The target is a GIY-YIG nuclease family protein from Bacteroidota, possibly a single domain of it.

Target sequence: MNCCYIIYSSKLKKFYTGITQENVENRIAMHNTSGYGNHYTSQGDDWTLFVVINCVSLSQAMKIEKHIKSMKSAQYIKNLQKYSEMRAKLLERYR

Starting minibinder sequence: NNQEEFDDIVDRLEDIVEELQDRAEDMSPANRRRFQRLERVYERLMRRARRRPASAEDMKEFVKLIYKMDDAFAAALFSLKSRDQEEAEEQQQQ

Structure prediction before any mutation:
């Protein structure tokens, strides 16, 4: 499994873009616990999944992630979630 | 090919390390210590990558470091927000 994912925090009003070869829900859980200490602290962060782009390789996921981060645009991210053809174009461009 | 994939992995790792370095002075002490430990691992892996072609095991270590740096970055974002949250909490508590 390879994906580029985007998560959102309403506390921060910020998106964060990442990649994983593992279950994306596990990655989100790790993000929600890592900001306040080790495994014994309760979750303090409120990251939730916003969009997932399933990729055929880690390289494709990393290139898409880099592209999304370079846009520096929350509106681009919102559009990316909304319009599947935008995601399909990224998958084709970085195939 | 494996070399292209490895180059992409290294590029991604370099990018996130630079982002964390730019934010290091604003991190909490705990987050800064966490980043400093990861930075030492990064330097070791980069020195090894200059000496020899990456093995499959090397690539796994680099990807694992990307995940750890990614976790540290997400934590740093909340550390910066903590100043804003402290101000909001003071308004609510007082």

All structures and binding changes described here are predictions of a computational model, not experimental observations.

Following the substitution D71V, in the binder's third helix, predicted binding to the target is enhanced. The original aspartate forms a salt bridge with target R27. Valine gives that up and lies against target M30 and S34. Nearby, binder I66 gains contact with target I19, and binder A74 with target Y16 and W47, while binder D70 loses its salt bridge to R27 and its hydrogen bonds to target Y5 and H31. The likely lesson is that close packing can be worth more than several polar links, since a charged group must shed water to enter an interface. This mutant becomes the current lead.

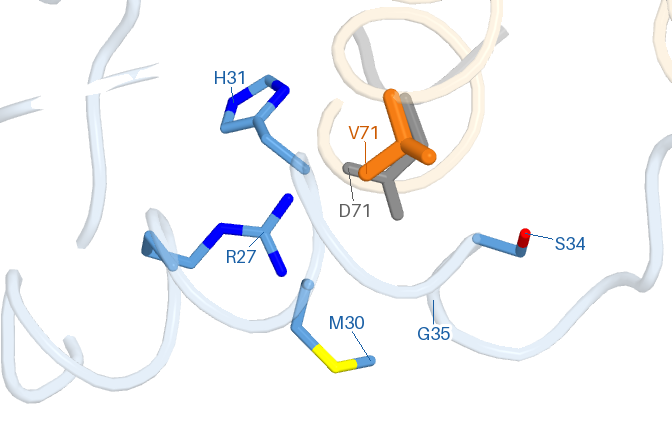
D71V beside target R27, M30, H31, S34 and G35, with the old side chain in gray, the new one in orange and the target's residues in blue. In every panel, a dashed line is a polar contact in that particular model; the discussion ignores those that don't recur across predictions.

If E5M were made in the first helix of the current lead, binding would probably be compromised, according to the model. The glutamate only grazes target L58, S59 and M62. Methionine does settle against L58, but binder I9 loses its own contact with that leucine, and farther away binder F78 picks up target K11. One reading is that methionine merely takes over a surface that I9 already covers, so adding a hydrophobic group need not add useful packing. E5 stays.

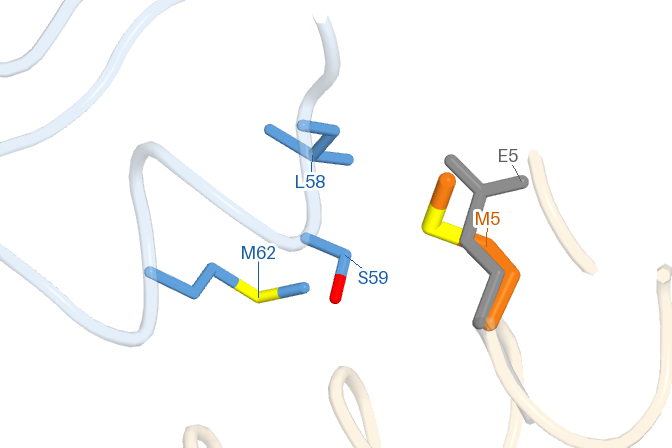
E5M with target L58, S59 and M62.

Given A74W, the model expects binding that is greatly diminished. In the current lead, this third-helix alanine nestles against the rings of target Y16, H31 and W47. With tryptophan, the model cannot place the binder reliably, so there are no new contacts to interpret. If a methyl group already reaches these rings, a bulky indole probably cannot fit without pushing the helix away. The mutant is discarded.

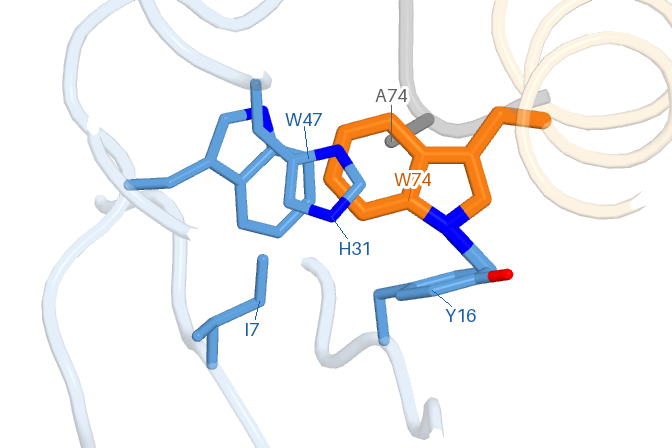
A74W with target I7, Y16, H31 and W47.

The predicted effect of D70I on affinity is strongly detrimental. Binder D70, one turn before position 74, rests against target Y16 and hydrogen bonds to it, although it also lies near the like charge of target E65. Isoleucine would remove that repulsion, but it cannot form the hydrogen bond, and no dependable structure of the complex emerges. The polar link, or the compact shape of aspartate, may be what matters. Replacing an acid with a hydrophobic residue suits position 71 but does not carry over to its neighbor, and D70 is retained.

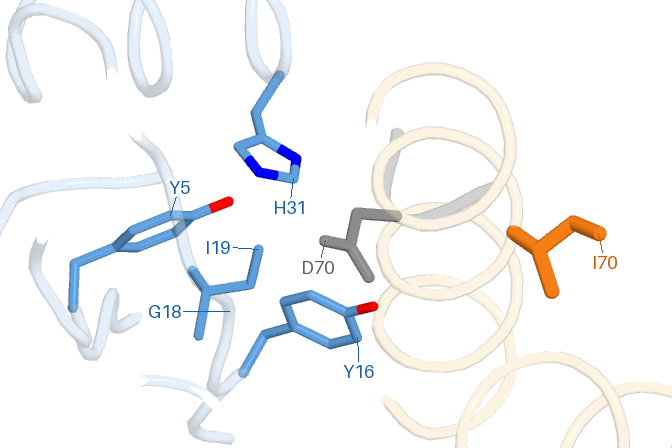
D70I, laid onto the earlier design's pose, with target Y5, Y16, G18, I19 and H31.

E5Y appears, in the prediction, to impair binding severely. Tyrosine replaces the glutamate that skims the target helix bearing L58, S59 and M62, and the binder's placement becomes uncertain. Like methionine, it removes a negative charge and adds bulk, though we cannot tell from this mutant which change counts. The current lead is unchanged.

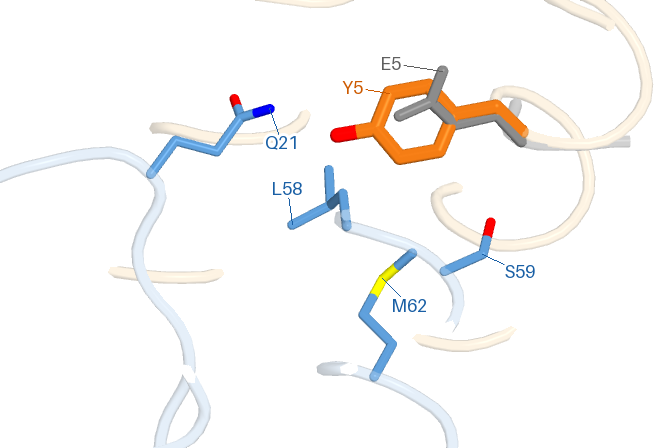
E5Y, laid onto the earlier design's pose, with target Q21, L58, S59 and M62.

Carrying E5A, the binder is predicted to be much impaired in binding relative to the current lead. Again the model finds no trustworthy arrangement of the two proteins. Alanine is small, so crowding cannot be a common explanation for the results with methionine, tyrosine and alanine. All three remove the carboxylate, which might help through longer-range electrostatics or by stabilizing the start of the helix. The faint contacts of E5 do not explain its importance, but the glutamate is kept.

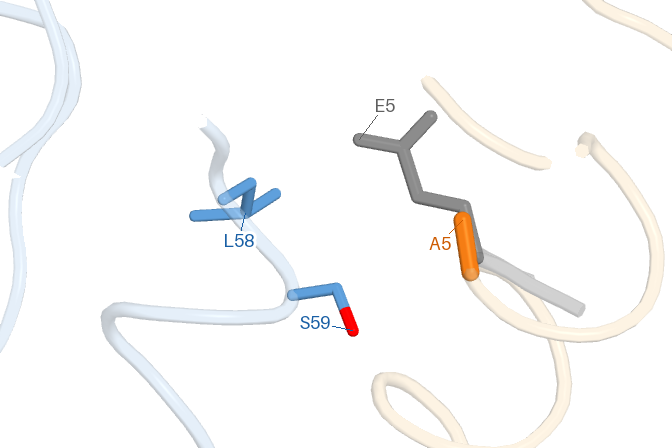
E5A with target L58 and S59.

Following F78Y, in the third helix, modelled binding is enhanced. Phenylalanine lies against target L12, D45 and W47, all in loops. Tyrosine preserves that packing, also touches target K11, and forms hydrogen bonds to target S9 and D46, including the backbone of D46. Further along the helix, binder V71 gains contact with target H31. The site seems to offer a seat for an aromatic ring with polar partners at its rim, which the added hydroxyl can reach. This mutant, with D71V and F78Y, is now the current lead.

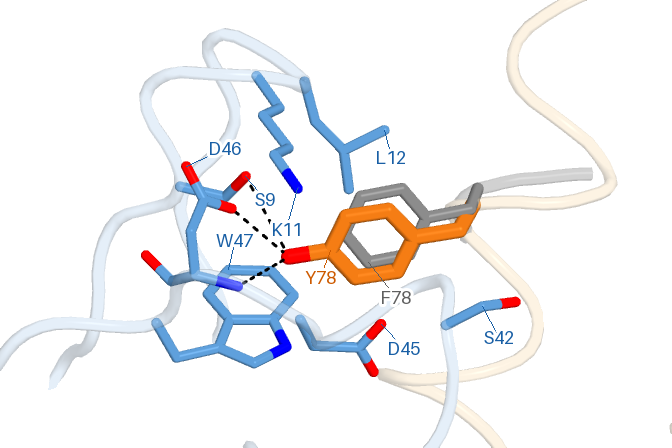
F78Y with target S9, K11, L12, S42, D45, D46 and W47.

If V71M were made, the model suggests, binding would probably be compromised. Valine now touches target M30, H31 and S34. Methionine keeps M30 and H31 but lets go of S34, and binder D8 loses contact with target M62. Taken with the earlier aspartate, this suggests that position 71 favors a side chain that is both nonpolar and compact. A longer, more flexible chain costs more to hold still and here covers no additional target residue. V71 remains.

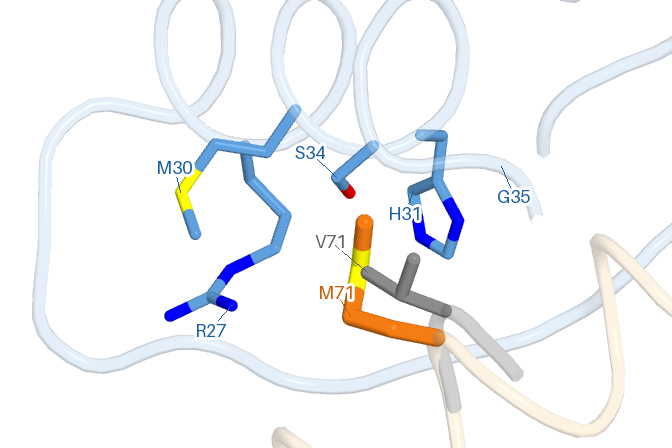
V71M with target R27, M30, H31, S34 and G35.

Given A74T, the model expects binding that is greatly improved. In the current lead, the alanine contacts target Y16 and W47. Threonine keeps both, reaches target H31 and hydrogen bonds to it. Binder L77 also gains contact with target L12, and binder Y78 a hydrogen bond to target W47, while the salt bridge from binder D15 to target K66 and the contact of binder I66 with target I19 disappear. Comparing alanine, tryptophan and threonine, we can infer a small cavity with room for modest growth and a histidine available as a polar partner. A74T joins D71V and F78Y in the current lead.

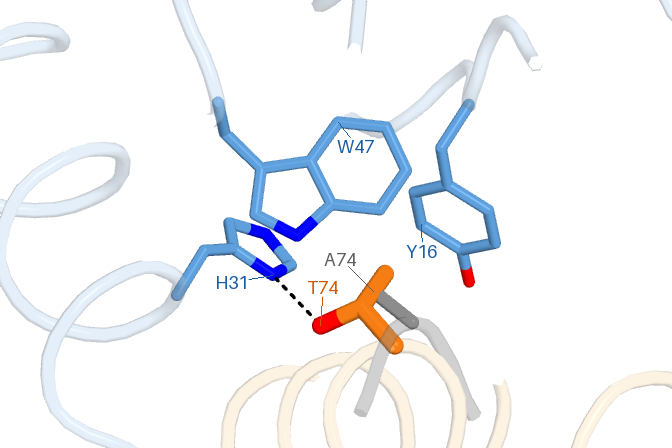
A74T with target Y16, H31 and W47.

The expected effect of F73Q on affinity is strongly detrimental. This third-helix phenylalanine leans on target Y16. Glutamine instead hydrogen bonds to target K69, and the whole binder shifts. Binder D8 gains packing against target S59 and binder D15 recovers its salt bridge to target K66, but binder R23 comes near the like charge of target K72. Binder R12 loses its packing against target E65, and hydrogen bonds are lost between binder R34 and the backbone of target S34, and between the backbone of binder Y67 and target R27. The aromatic contact probably helps hold the binder in register, a role the new polar links do not fill. F73 stays.

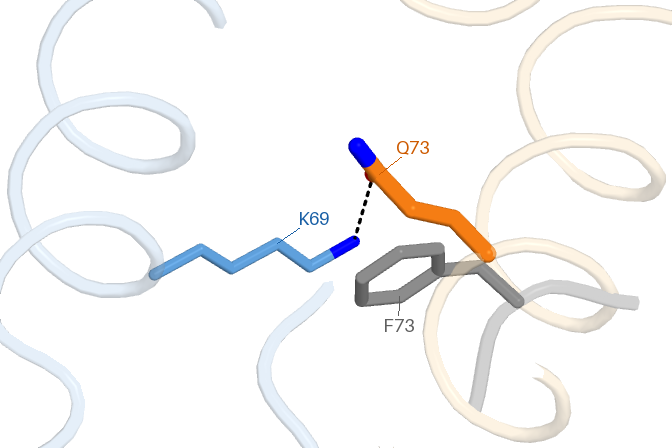
F73Q with target K69, the old binder laid onto the new pose.

Y78R appears to impair predicted binding severely. The tyrosine combines packing against target K11, L12, D45 and W47 with hydrogen bonds to S9, D46 and W47. Arginine might look a good match for the two aspartates, yet the model reaches no reliable binding arrangement. Since both phenylalanine and tyrosine are accommodated, the aromatic ring is probably the basic requirement, with the hydroxyl a refinement. The current lead keeps Y78.

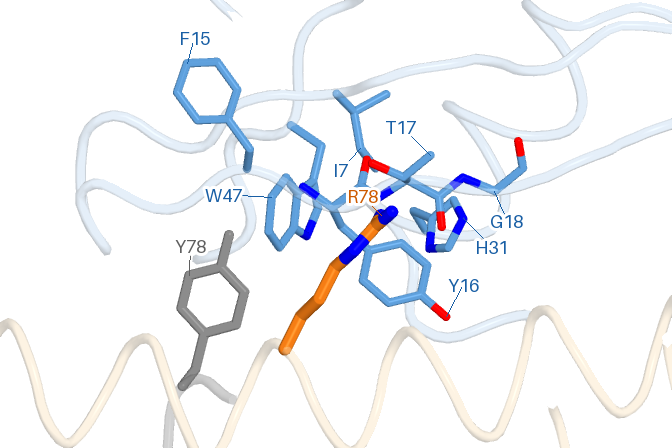
Y78R, laid onto the earlier design's pose, with target I7, F15, Y16, T17, G18, H31 and W47.

Carrying E18D, the binder is essentially unchanged from the current lead in predicted binding. Neither acid at this first-helix position makes a persistent contact with the target. Shortening the side chain while keeping its charge presumably leaves the interface as it is, and the substitution is not adopted.

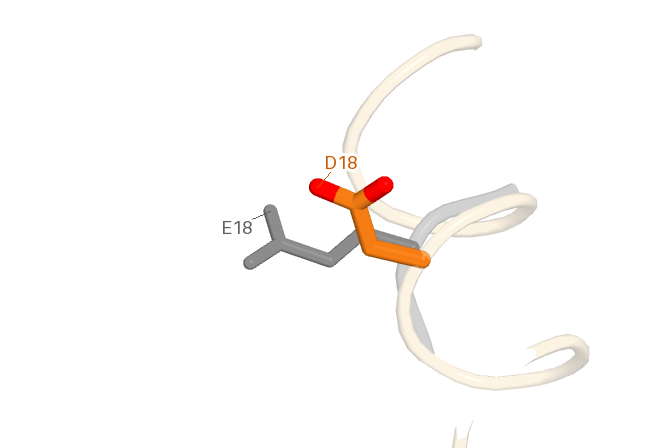
E18D, with no target residue near enough to be drawn.

Following Q36R, in the second helix, computed binding is about the same. Neither glutamine nor arginine engages the target consistently, so the added positive charge seems to have no partner. Q36 is kept.

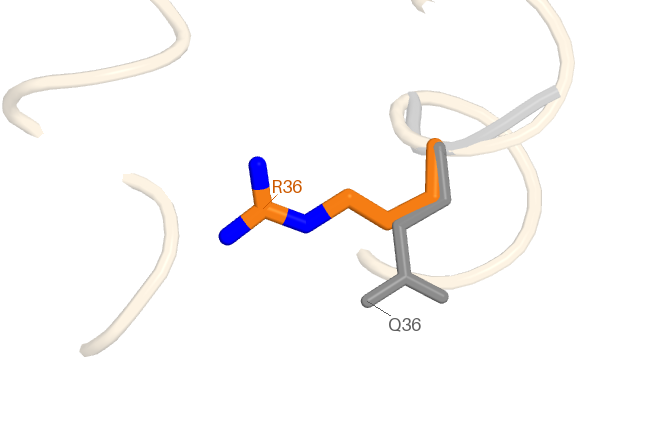
Q36R, with no target residue within drawing range.

If E57A were made, modelled binding would probably be little affected. Position 57 belongs to the third helix but lies well before the stretch that meets the target, and neither side chain makes a lasting contact. Compare E5A, where the same chemical change at the edge of the interface is predicted to be very costly. E57A is not carried forward.

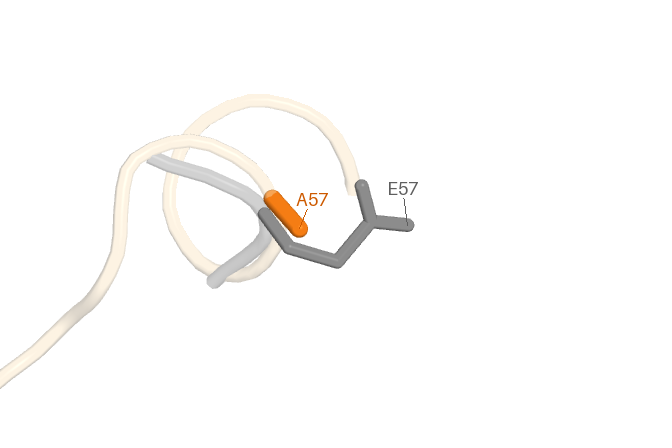
E57A, with no target residue close enough to show.

Given E86Q, the model expects binding that is practically unaltered. This fourth-helix position has no stable contact with the target as either the acid or the amide. The hydrogen bond from binder Y78 to target W47 drops out, a distant change that the local contacts do not explain. The current lead stands.

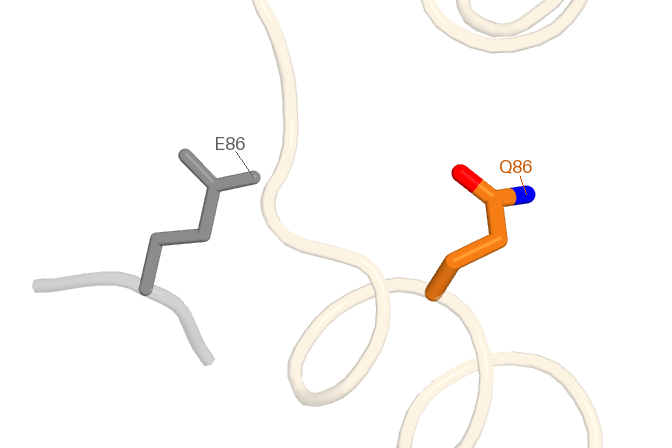
E86Q, the old binder laid onto the new pose, with no target residue near enough to be drawn.

The predicted effect of E87L on affinity is negligible. Neither the glutamate nor the leucine, also in the fourth helix, holds a contact with the target, so the extra hydrophobic surface presumably goes unused. The hydrogen bond between binder Y78 and target W47 again disappears with little consequence, suggesting that it is marginal. E87 stays.

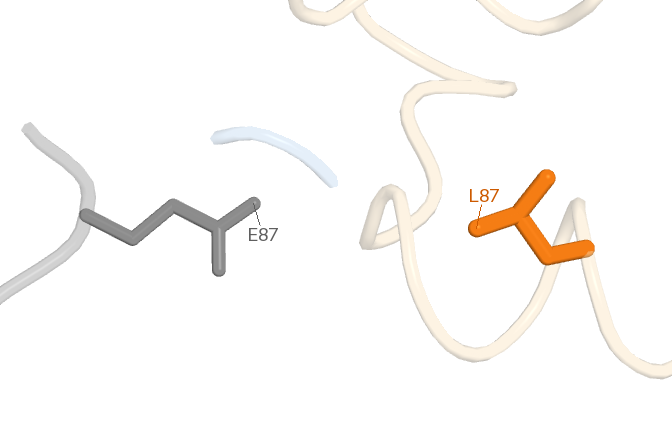
E87L, the old binder laid onto the new pose, with no target residue within drawing range.

The best design overall carries D71V, A74T and F78Y. It is predicted to bind far better than the starting design, and the model is confident in its interface.

Final sequence: NNQEEFDDIVDRLEDIVEELQDRAEDMSPANRRRFQRLERVYERLMRRARRRPASAEDMKEFVKLIYKMDVAFTAALYSLKSRDQEEAEEQQQQ

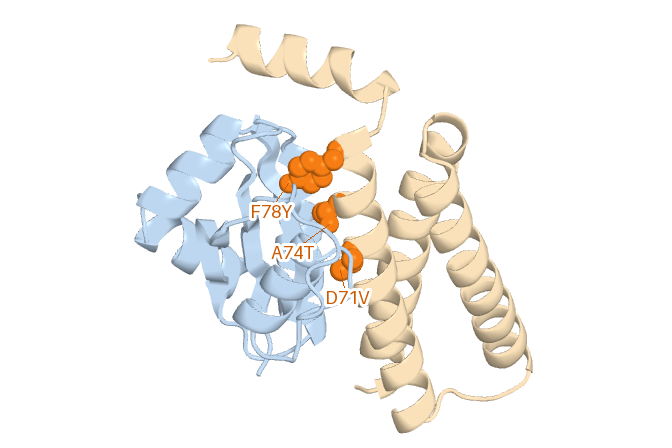
The whole final complex, with the target in pale blue, the binder in pale orange and the side chains that differ from the start as orange spheres.

For this target, the predictions favor an interface carried mainly by the binder's third helix. Position 71 does best with a compact nonpolar side chain against target M30, H31 and S34. Position 74 favors a small residue that fits among target Y16, H31 and W47 and can hydrogen bond to the histidine. Position 78 favors an aromatic ring against target L12 and W47, with a hydroxyl for target S9 and D46. Binder D70 and F73 are worth keeping for their polar and aromatic contacts with target Y16, as is binder E5, for reasons that remain unclear.

Other modelled contacts are not tested by substitution. Binder Y67 lies against target I19, T20, E22 and R27, binder L77 against target L12 and W47, and binder R34 against target S34. From the first helix, D8, I9 and R12 engage the target helix bearing L58, S59, M62 and E65.

The predictions argue against a large ring at binder position 74, an acid or a long flexible chain at 71, isoleucine at 70, and giving up the aromatic ring at 73 or 78. The changes tried away from the interface, at 18, 36, 57, 86 and 87, make little predicted difference. The computed gains come from small side chains or small additions that match both the shape and the polarity of the target surface.